A nanobody against a Streptomyces SSI family serine proteinase inhibitor

The starting design is a 122-residue nanobody (VHH) that sits against strands and adjoining loops of its target, an SSI family serine proteinase inhibitor from an unclassified Streptomyces. All structures and binding outcomes here come from computation, not experiment.

Target sequence: MSVRTAAVAAAASATALLALAAPPAAAGDSDHGRLFLTVSGAQNTWTRGLQLTCPDGDGHHPHGAAACTALHRAQGEPGDVIVESHLCTREYDPVTATAEGDWNGRPIVWHKTYPNACALDAATGPVFRF

Starting design: QVQLQESGGGLVQAGGSLRLSCAASGNISSINVMGWYRQAPGKEREFVASILGSRKTVYADSVKGRFTISRDNAKNTVYLQMNSLKPEDTAVYYCAVGHTFSTDSDDTVDYWGQGTQVTVSS

Predicted starting complex, target first:
């Protein structure tokens, strides 16, 4: 027997009512993600990485709470993160960022190469700031 | 506190294989990264391989295609299968655990094993 959240929420009312209960906090508060994040230099000359868990319960990402907030707004897709951009030099020292895992049960597979680390930071904000 | 028990090192002929094991115990509930570093005589310790969670793997270029890292989460044990061994692979191999990894430094390691010697004879 599955636990019926709608049935519990509608104990005094019809269970056919949608999952959107009164609390708008269901947005973000119920999101769960586990992403393996990496950043690599040109031709994989170096790589660093960690696991980000959202909500940030273990605290090991240096900016984990902010990263989870940014990813919540992007439905777990680092390419959809919206951050205030900042200026960068035009130095070409490319970095490739990857994210792999799941967000609310949906698989995440993403990578992108940026012309330098500053460009990555400007595009993804706190997500790869480790 | 985390305790690391390494095993599986030894002497092997070039072209041979070894499998290293490292069992983690103690306060391990939040360990996300397990891996291996090695240190050859007269050289700095260098990254070999890491596994994030149970499936995301990263390898040093010098071992890619020859070494395979895997993890048994039920046993909290990481393995390094080393095939096609070369004399250049001779080193003390250290189990490493923590929350992050880096291929160009060891500053991100929270706990080290005592090391196990691998010697590959020519």
């Amino acid at each position: 027997m599955s636990v019926r959240t709608a049935a519990v929420a509608a104990a005094a009312s019809a269970t056919a009512l949608l999952a959107l209960a009164a609390p708008p906090a269901a947005a973000g508060d119920s999101d769960h993600g586990r992403l393996f994040l990496t950043v690599s230099g040109a031709q994989n000359t170096w790589t660093r990485g960690l696991q980000l868990t959202c909500p940030d319960g273990d605290g090991h990402h240096p900016h984990g709470a902010a990263a989870c907030t940014a990813l919540h707004r992007a439905q777990g897709e680092p390419g959809d993160v919206i951050v205030e951009s900042h200026l960068c030099t035009r130095e070409y020292d490319p970095v490739t960022a990857t994210a792999e895992g799941d967000w609310n049960g949906r698989p995440i597979v993403w990578h992108k190469t940026y012309p330098n680390a500053c460009a990555l930071d400007a595009a993804t904000g706190p997500v790869f700031r480790f | 506190q985390v305790q690391l028990q390494e095993s599986g090192g030894g002497l092997v002929q070039a072209g041979g294989s070894l499998r290293l094991s490292c069992a983690a115990s103690g306060n391990i509930s939040s360990i996300n990264v397990m891996g291996w570093y090695r240190q050859a005589p007269g050289k700095e310790r260098e990254f070999v391989a890491s596994i994030l969670g149970s499936r995301k793997t990263v390898y040093a270029d010098s071992v890619k295609g020859r070494f395979t890292i895997s993890r048994d989460n039920a046993k909290n044990t990481v393995y390094l299968q080393m095939n096609s061994l070369k004399p250049e692979d001779t080193a003390v191999y250290y189990c490493a655990v923590g929350h992050t990894f880096s291929t160009d430094s060891d500053d991100t390691v929270d706990y080290w094993g005592q090391g196990t010697q691998v010697t590959v004879s020519s």

Residues are numbered sequentially along each chain, not by an antibody scheme. The binder's CDR3 runs along the target's T47 to L50, with backbone hydrogen bonds from binder F101 to target G49 and from binder T103 to target T47. CDR2 covers the target's F36, and CDR1 reaches its Q51. Every swap is in the binder, and each variant is compared with the reference, the best design so far.

Introduced into the starting design, F101E is a large predicted setback for binding. The binder's F101 lies across the target's T47, R48 and G49, whereas the glutamate variant has no reliable placement. A charge is probably costly where a nonpolar ring was sheltered.

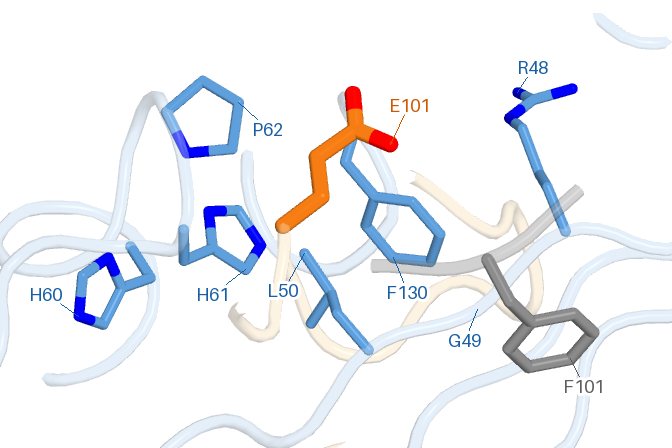
F101E laid onto the reference pose near target R48, G49 and L50, with the old side chain gray, the new one orange and target residues blue. The close-ups each come from a single predicted structure, whose polar contacts are dashed; the description keeps to bonds found in a majority of the models.

The binder is altered by L52Q/T100A, and its modelled grip is thereby greatly loosened. Binder L52 rests on the target's F36 and L50, and binder T100 also on L50. No dependable pose remains. Both swaps plausibly strip cover from this hydrophobic patch, but their shares cannot be separated.

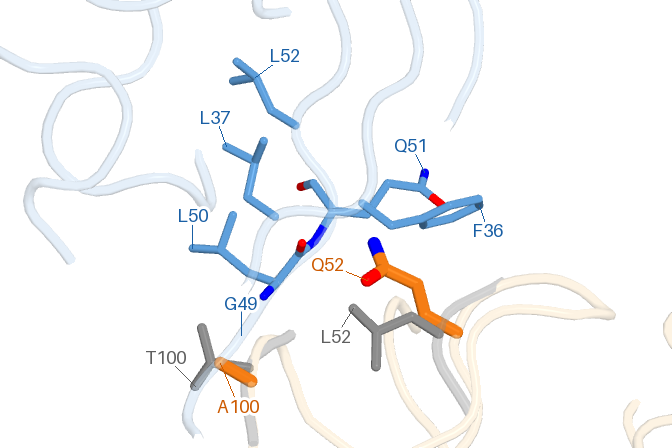
L52Q/T100A laid onto the reference pose, near target F36 and L50.

T103A is worth a look, because it severely impairs predicted binding. The threonine packs against the target's T47 and hydrogen bonds to its backbone through both main chain and side chain. Alanine lacks the hydroxyl, and the complex becomes uncertain, suggesting that the side chain helps hold the backbones together.

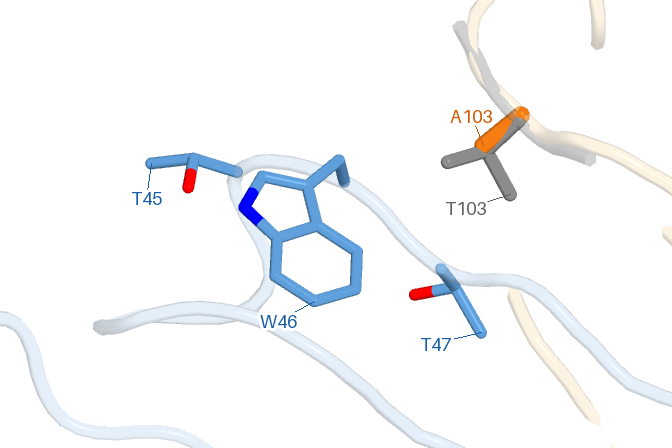
T103A beside target T45, W46 and T47.

The entry for F101H lists its predicted effect on binding as strongly unfavorable. Histidine keeps a flat ring, yet no convincing pose replaces the phenylalanine's fit over target T47 to G49. Ring shape alone is apparently not enough.

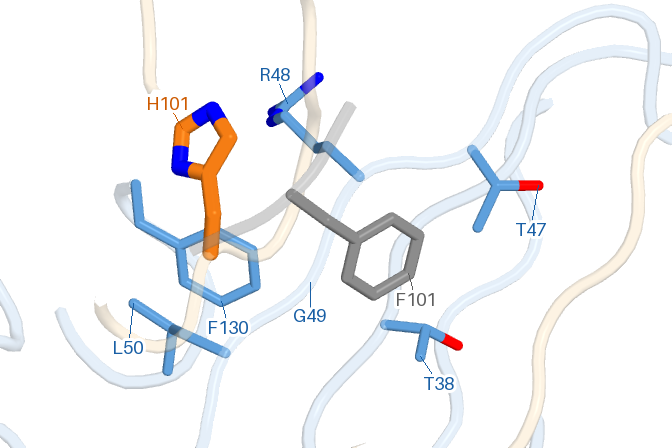
F101H laid onto the reference pose, near target T47, R48 and G49.

Computed for F101Q: much weaker binding to the target. The phenylalanine's packing again gives way to an unsettled complex. Glutamine is uncharged, so polarity itself seems unwelcome here.

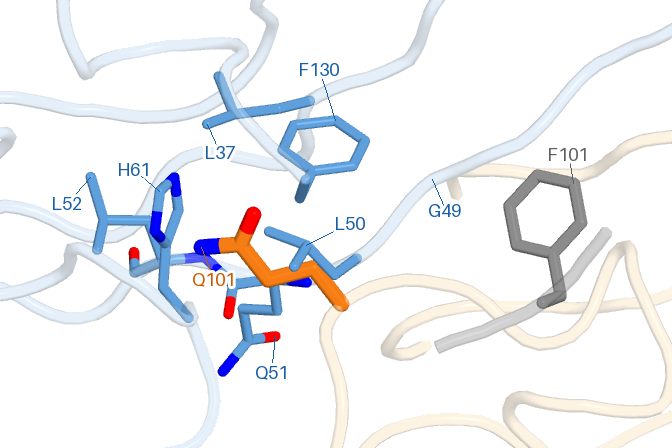
F101Q laid onto the reference pose, near target G49, L50 and Q51.

N32Y/F101L is a major setback for predicted binding. In the reference, binder N32 touches target Q51 and binder F101 covers target T47 to G49, but the variant cannot be placed with confidence. Leucine is nonpolar, so polarity is no explanation, and either swap could be responsible.

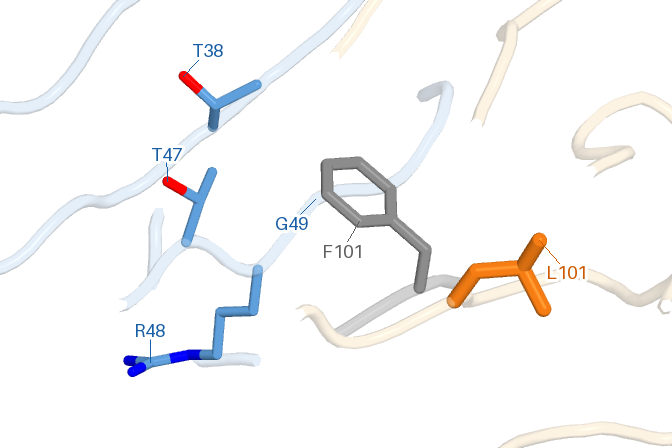
F101L laid onto the reference pose, near target T38, T47, R48 and G49.

With F101Q/T103N, the binder's modelled grip loosens sharply. Both replaced residues pair with the target's backbone, at G49 and T47, and the variant finds no trustworthy pose. F101Q does as much alone, so little is learned about asparagine.

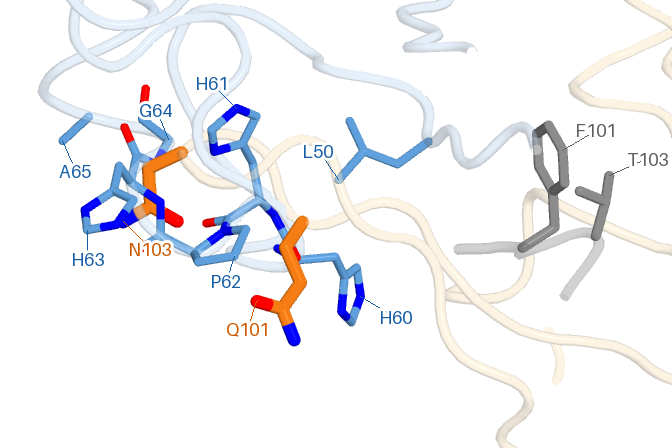
F101Q/T103N laid onto the reference pose, near target L50, H60 and H61.

V58D deserves a look, because it impairs predicted binding. The binder's valine rests against the target's T47, while with aspartate the pose is in doubt. A carboxylate probably suits this small packing contact poorly.

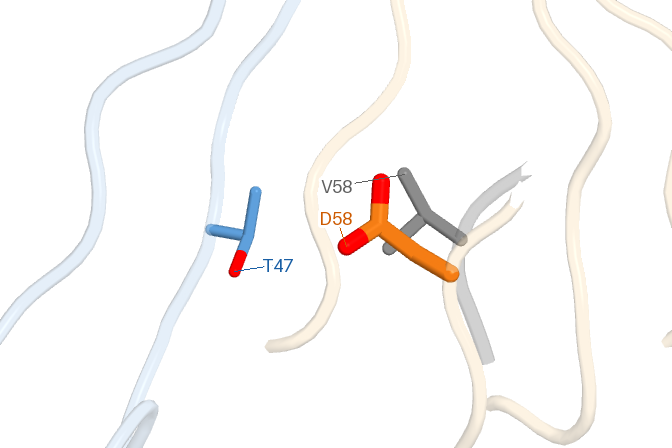
V58D beside target T47.

The entry for F101V lists its predicted effect as roughly null. Valine keeps the backbone hydrogen bond and packing at target G49, though it no longer reaches T47 or R48, and binder T100 slips off target L50. A small nonpolar side chain appears sufficient to preserve the pairing. The reference keeps F101.

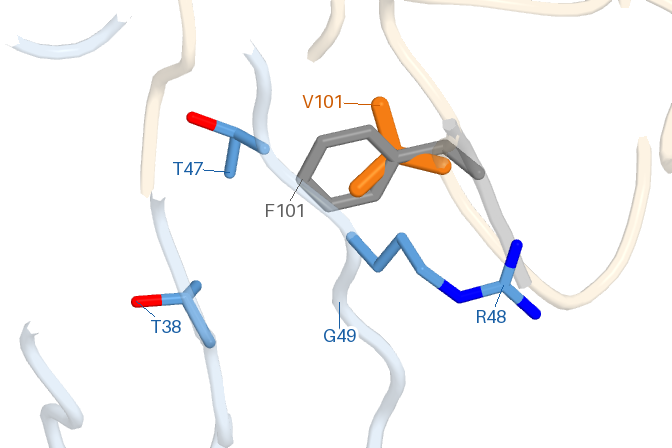
F101V beside target T38, T47, R48 and G49.

Computed for N32Y/R55N: weaker binding. The tyrosine still packs against target Q51 and adds a hydrogen bond to target D58, but the asparagine loses the arginine's contact with target F36. Binder L52 also leaves target L50, and binder K56 loses its salt bridge to target E100. The CDR2 losses may outweigh the new bond, though neither swap is isolated.

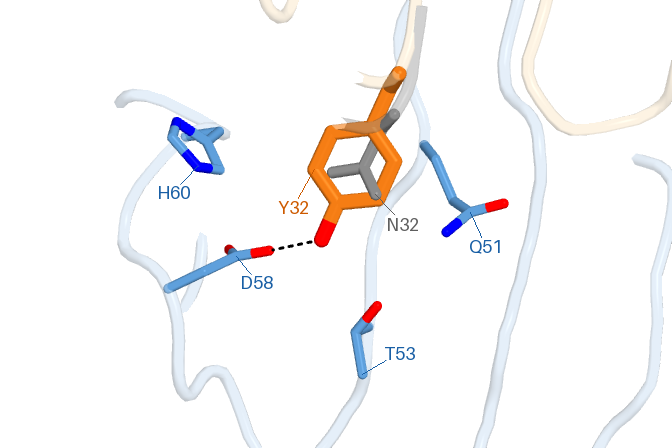
N32Y near target Q51, D58 and H60.

Introduced into this binder, K56L is about neutral for predicted binding. The lysine lies on target F36 and pairs with target E100, whereas leucine only grazes F36 and T38, and binder R55 comes off F36 too. The salt bridge thus seems dispensable. The swap is not kept.

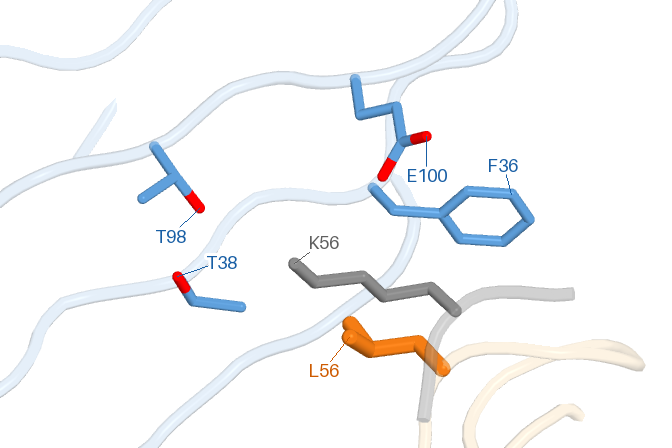
K56L among target F36, T38, T98 and E100.

The binder is altered by V58K/T100Q, and its computed grip is much loosened. The old side chains pack on the target's T47 and L50 respectively, and no credible pose emerges with the new ones. Long polar side chains may fit these spots badly, but the pair hides which matters.

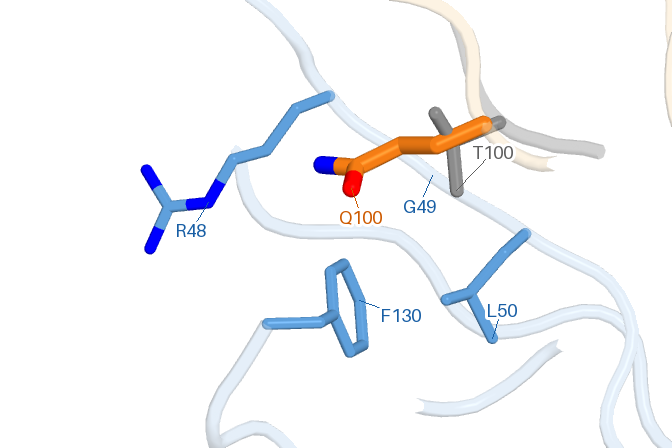
T100Q near target R48, G49, L50 and F130.

K56I/S102D is worth a look, because it improves predicted binding. Isoleucine gives up the salt bridge but stays on target F36, which binder R55 leaves. Where the serine only brushes target T47 and R48, aspartate packs against R48. A nonpolar side chain on a ring and an acid near an arginine both make chemical sense, though neither swap can take the credit alone. Both enter the reference.

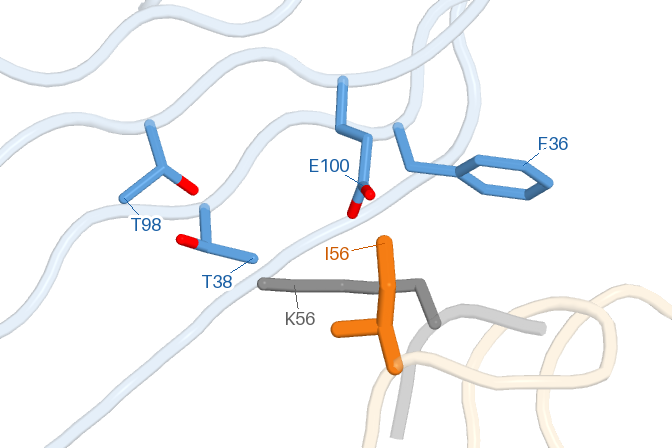
K56I among target F36, T38, T98 and E100.

The entry for S29N lists essentially no predicted effect on binding. Neither serine nor asparagine makes lasting contact with the target from this CDR1 position, which likely explains the indifference. The reference is unchanged.

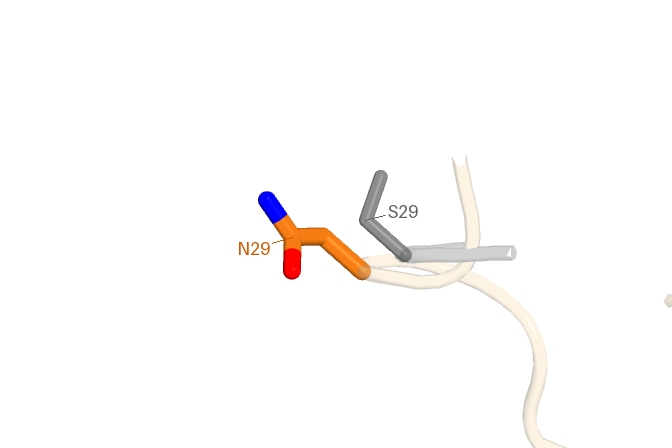
S29N, with no target residue close enough to be drawn.

Computed for I56F: weaker binding. Isoleucine packs against target F36, but phenylalanine settles on T38 instead, and a new backbone hydrogen bond between binder S30 and target H60 does not compensate. The ring may be too bulky for the isoleucine's place. I56 stays.

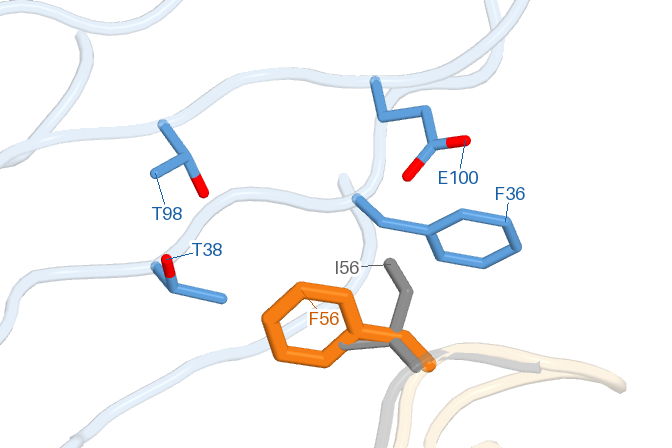
I56F among target F36, T38, T98 and E100.

Introduced into the reference, T100M is an improvement for predicted binding. Threonine touches target L50, while methionine keeps that contact and extends to target F130. Its long, flexible, nonpolar side chain probably fills this hydrophobic site better, enough to offset the lost hydrogen bond between binder H99 and target H60. The swap is carried forward.

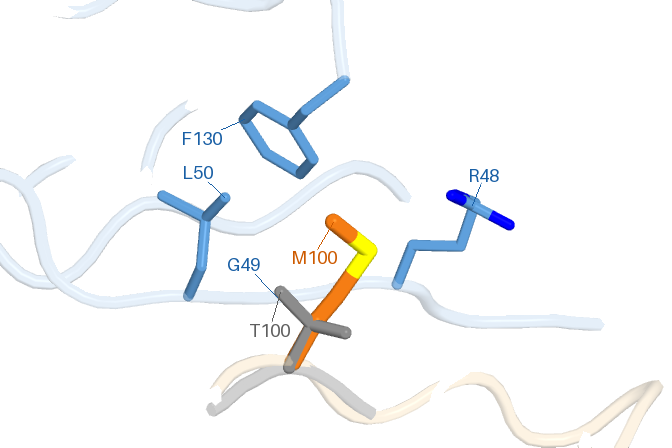
T100M beside target L50 and F130.

The binder is altered by R55W/M100H, which loosens its modelled grip. In the current reference, binder R55 forms a salt bridge with target E100, and tryptophan replaces this with a hydrogen bond and packing. Histidine keeps target L50 and bonds to the backbone of target H60, but loses F130. Binder H99 regains its bond to H60. The added hydrogen bonds apparently fail to repay the losses, whichever swap is responsible, and neither is kept.

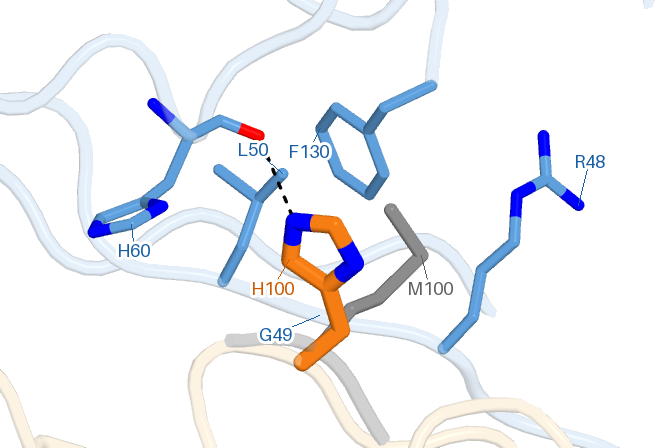
M100H near target L50, H60 and F130.

S30D/R55T merits a look, because it hardly moves predicted binding. In the reference, binder S30 has a backbone hydrogen bond with target H60, which aspartate merely skims. Threonine drops the salt bridge to target E100 and makes no stable contact. These polar links seem to count for little, and the reference stands.

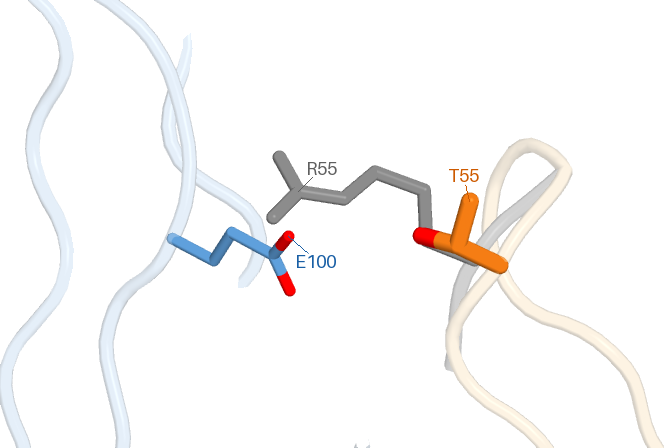
R55T near target E100, with the old binder laid onto the new pose.

The best design overall is K56I/T100M/S102D, with a confidently modelled interface and far better predicted binding than the start.

Final design: QVQLQESGGGLVQAGGSLRLSCAASGNISSINVMGWYRQAPGKEREFVASILGSRITVYADSVKGRFTISRDNAKNTVYLQMNSLKPEDTAVYYCAVGHMFDTDSDDTVDYWGQGTQVTVSS

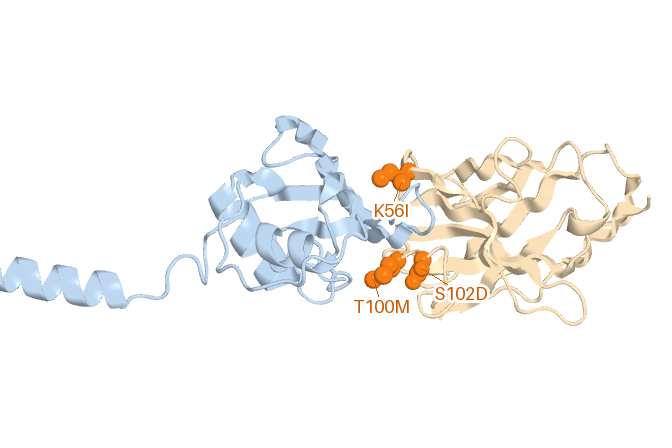
The final complex, with the target pale blue, the binder pale orange and side chains that differ from the start as orange spheres.

The predictions favor a binder whose CDR3 pairs with the target's backbone at T47 and G49, using threonine at binder position 103 and phenylalanine, or about equally valine, at 101. They favor nonpolar cover around that pairing: binder M100 on target L50 and F130, binder V58 on target T47, and binder I56 on target F36, together with binder D102 against target R48. Binder L52, on target F36 and L50, is best retained, though it is never changed alone. Binder positions 29, 30 and 55 look more forgiving, and salt bridges to target E100 appear optional. The predictions disfavor polar or charged side chains at binder position 101, alanine at 103, aspartate at 58 and phenylalanine at 56, and give no support to trading hydrophobic packing for extra hydrogen bonds.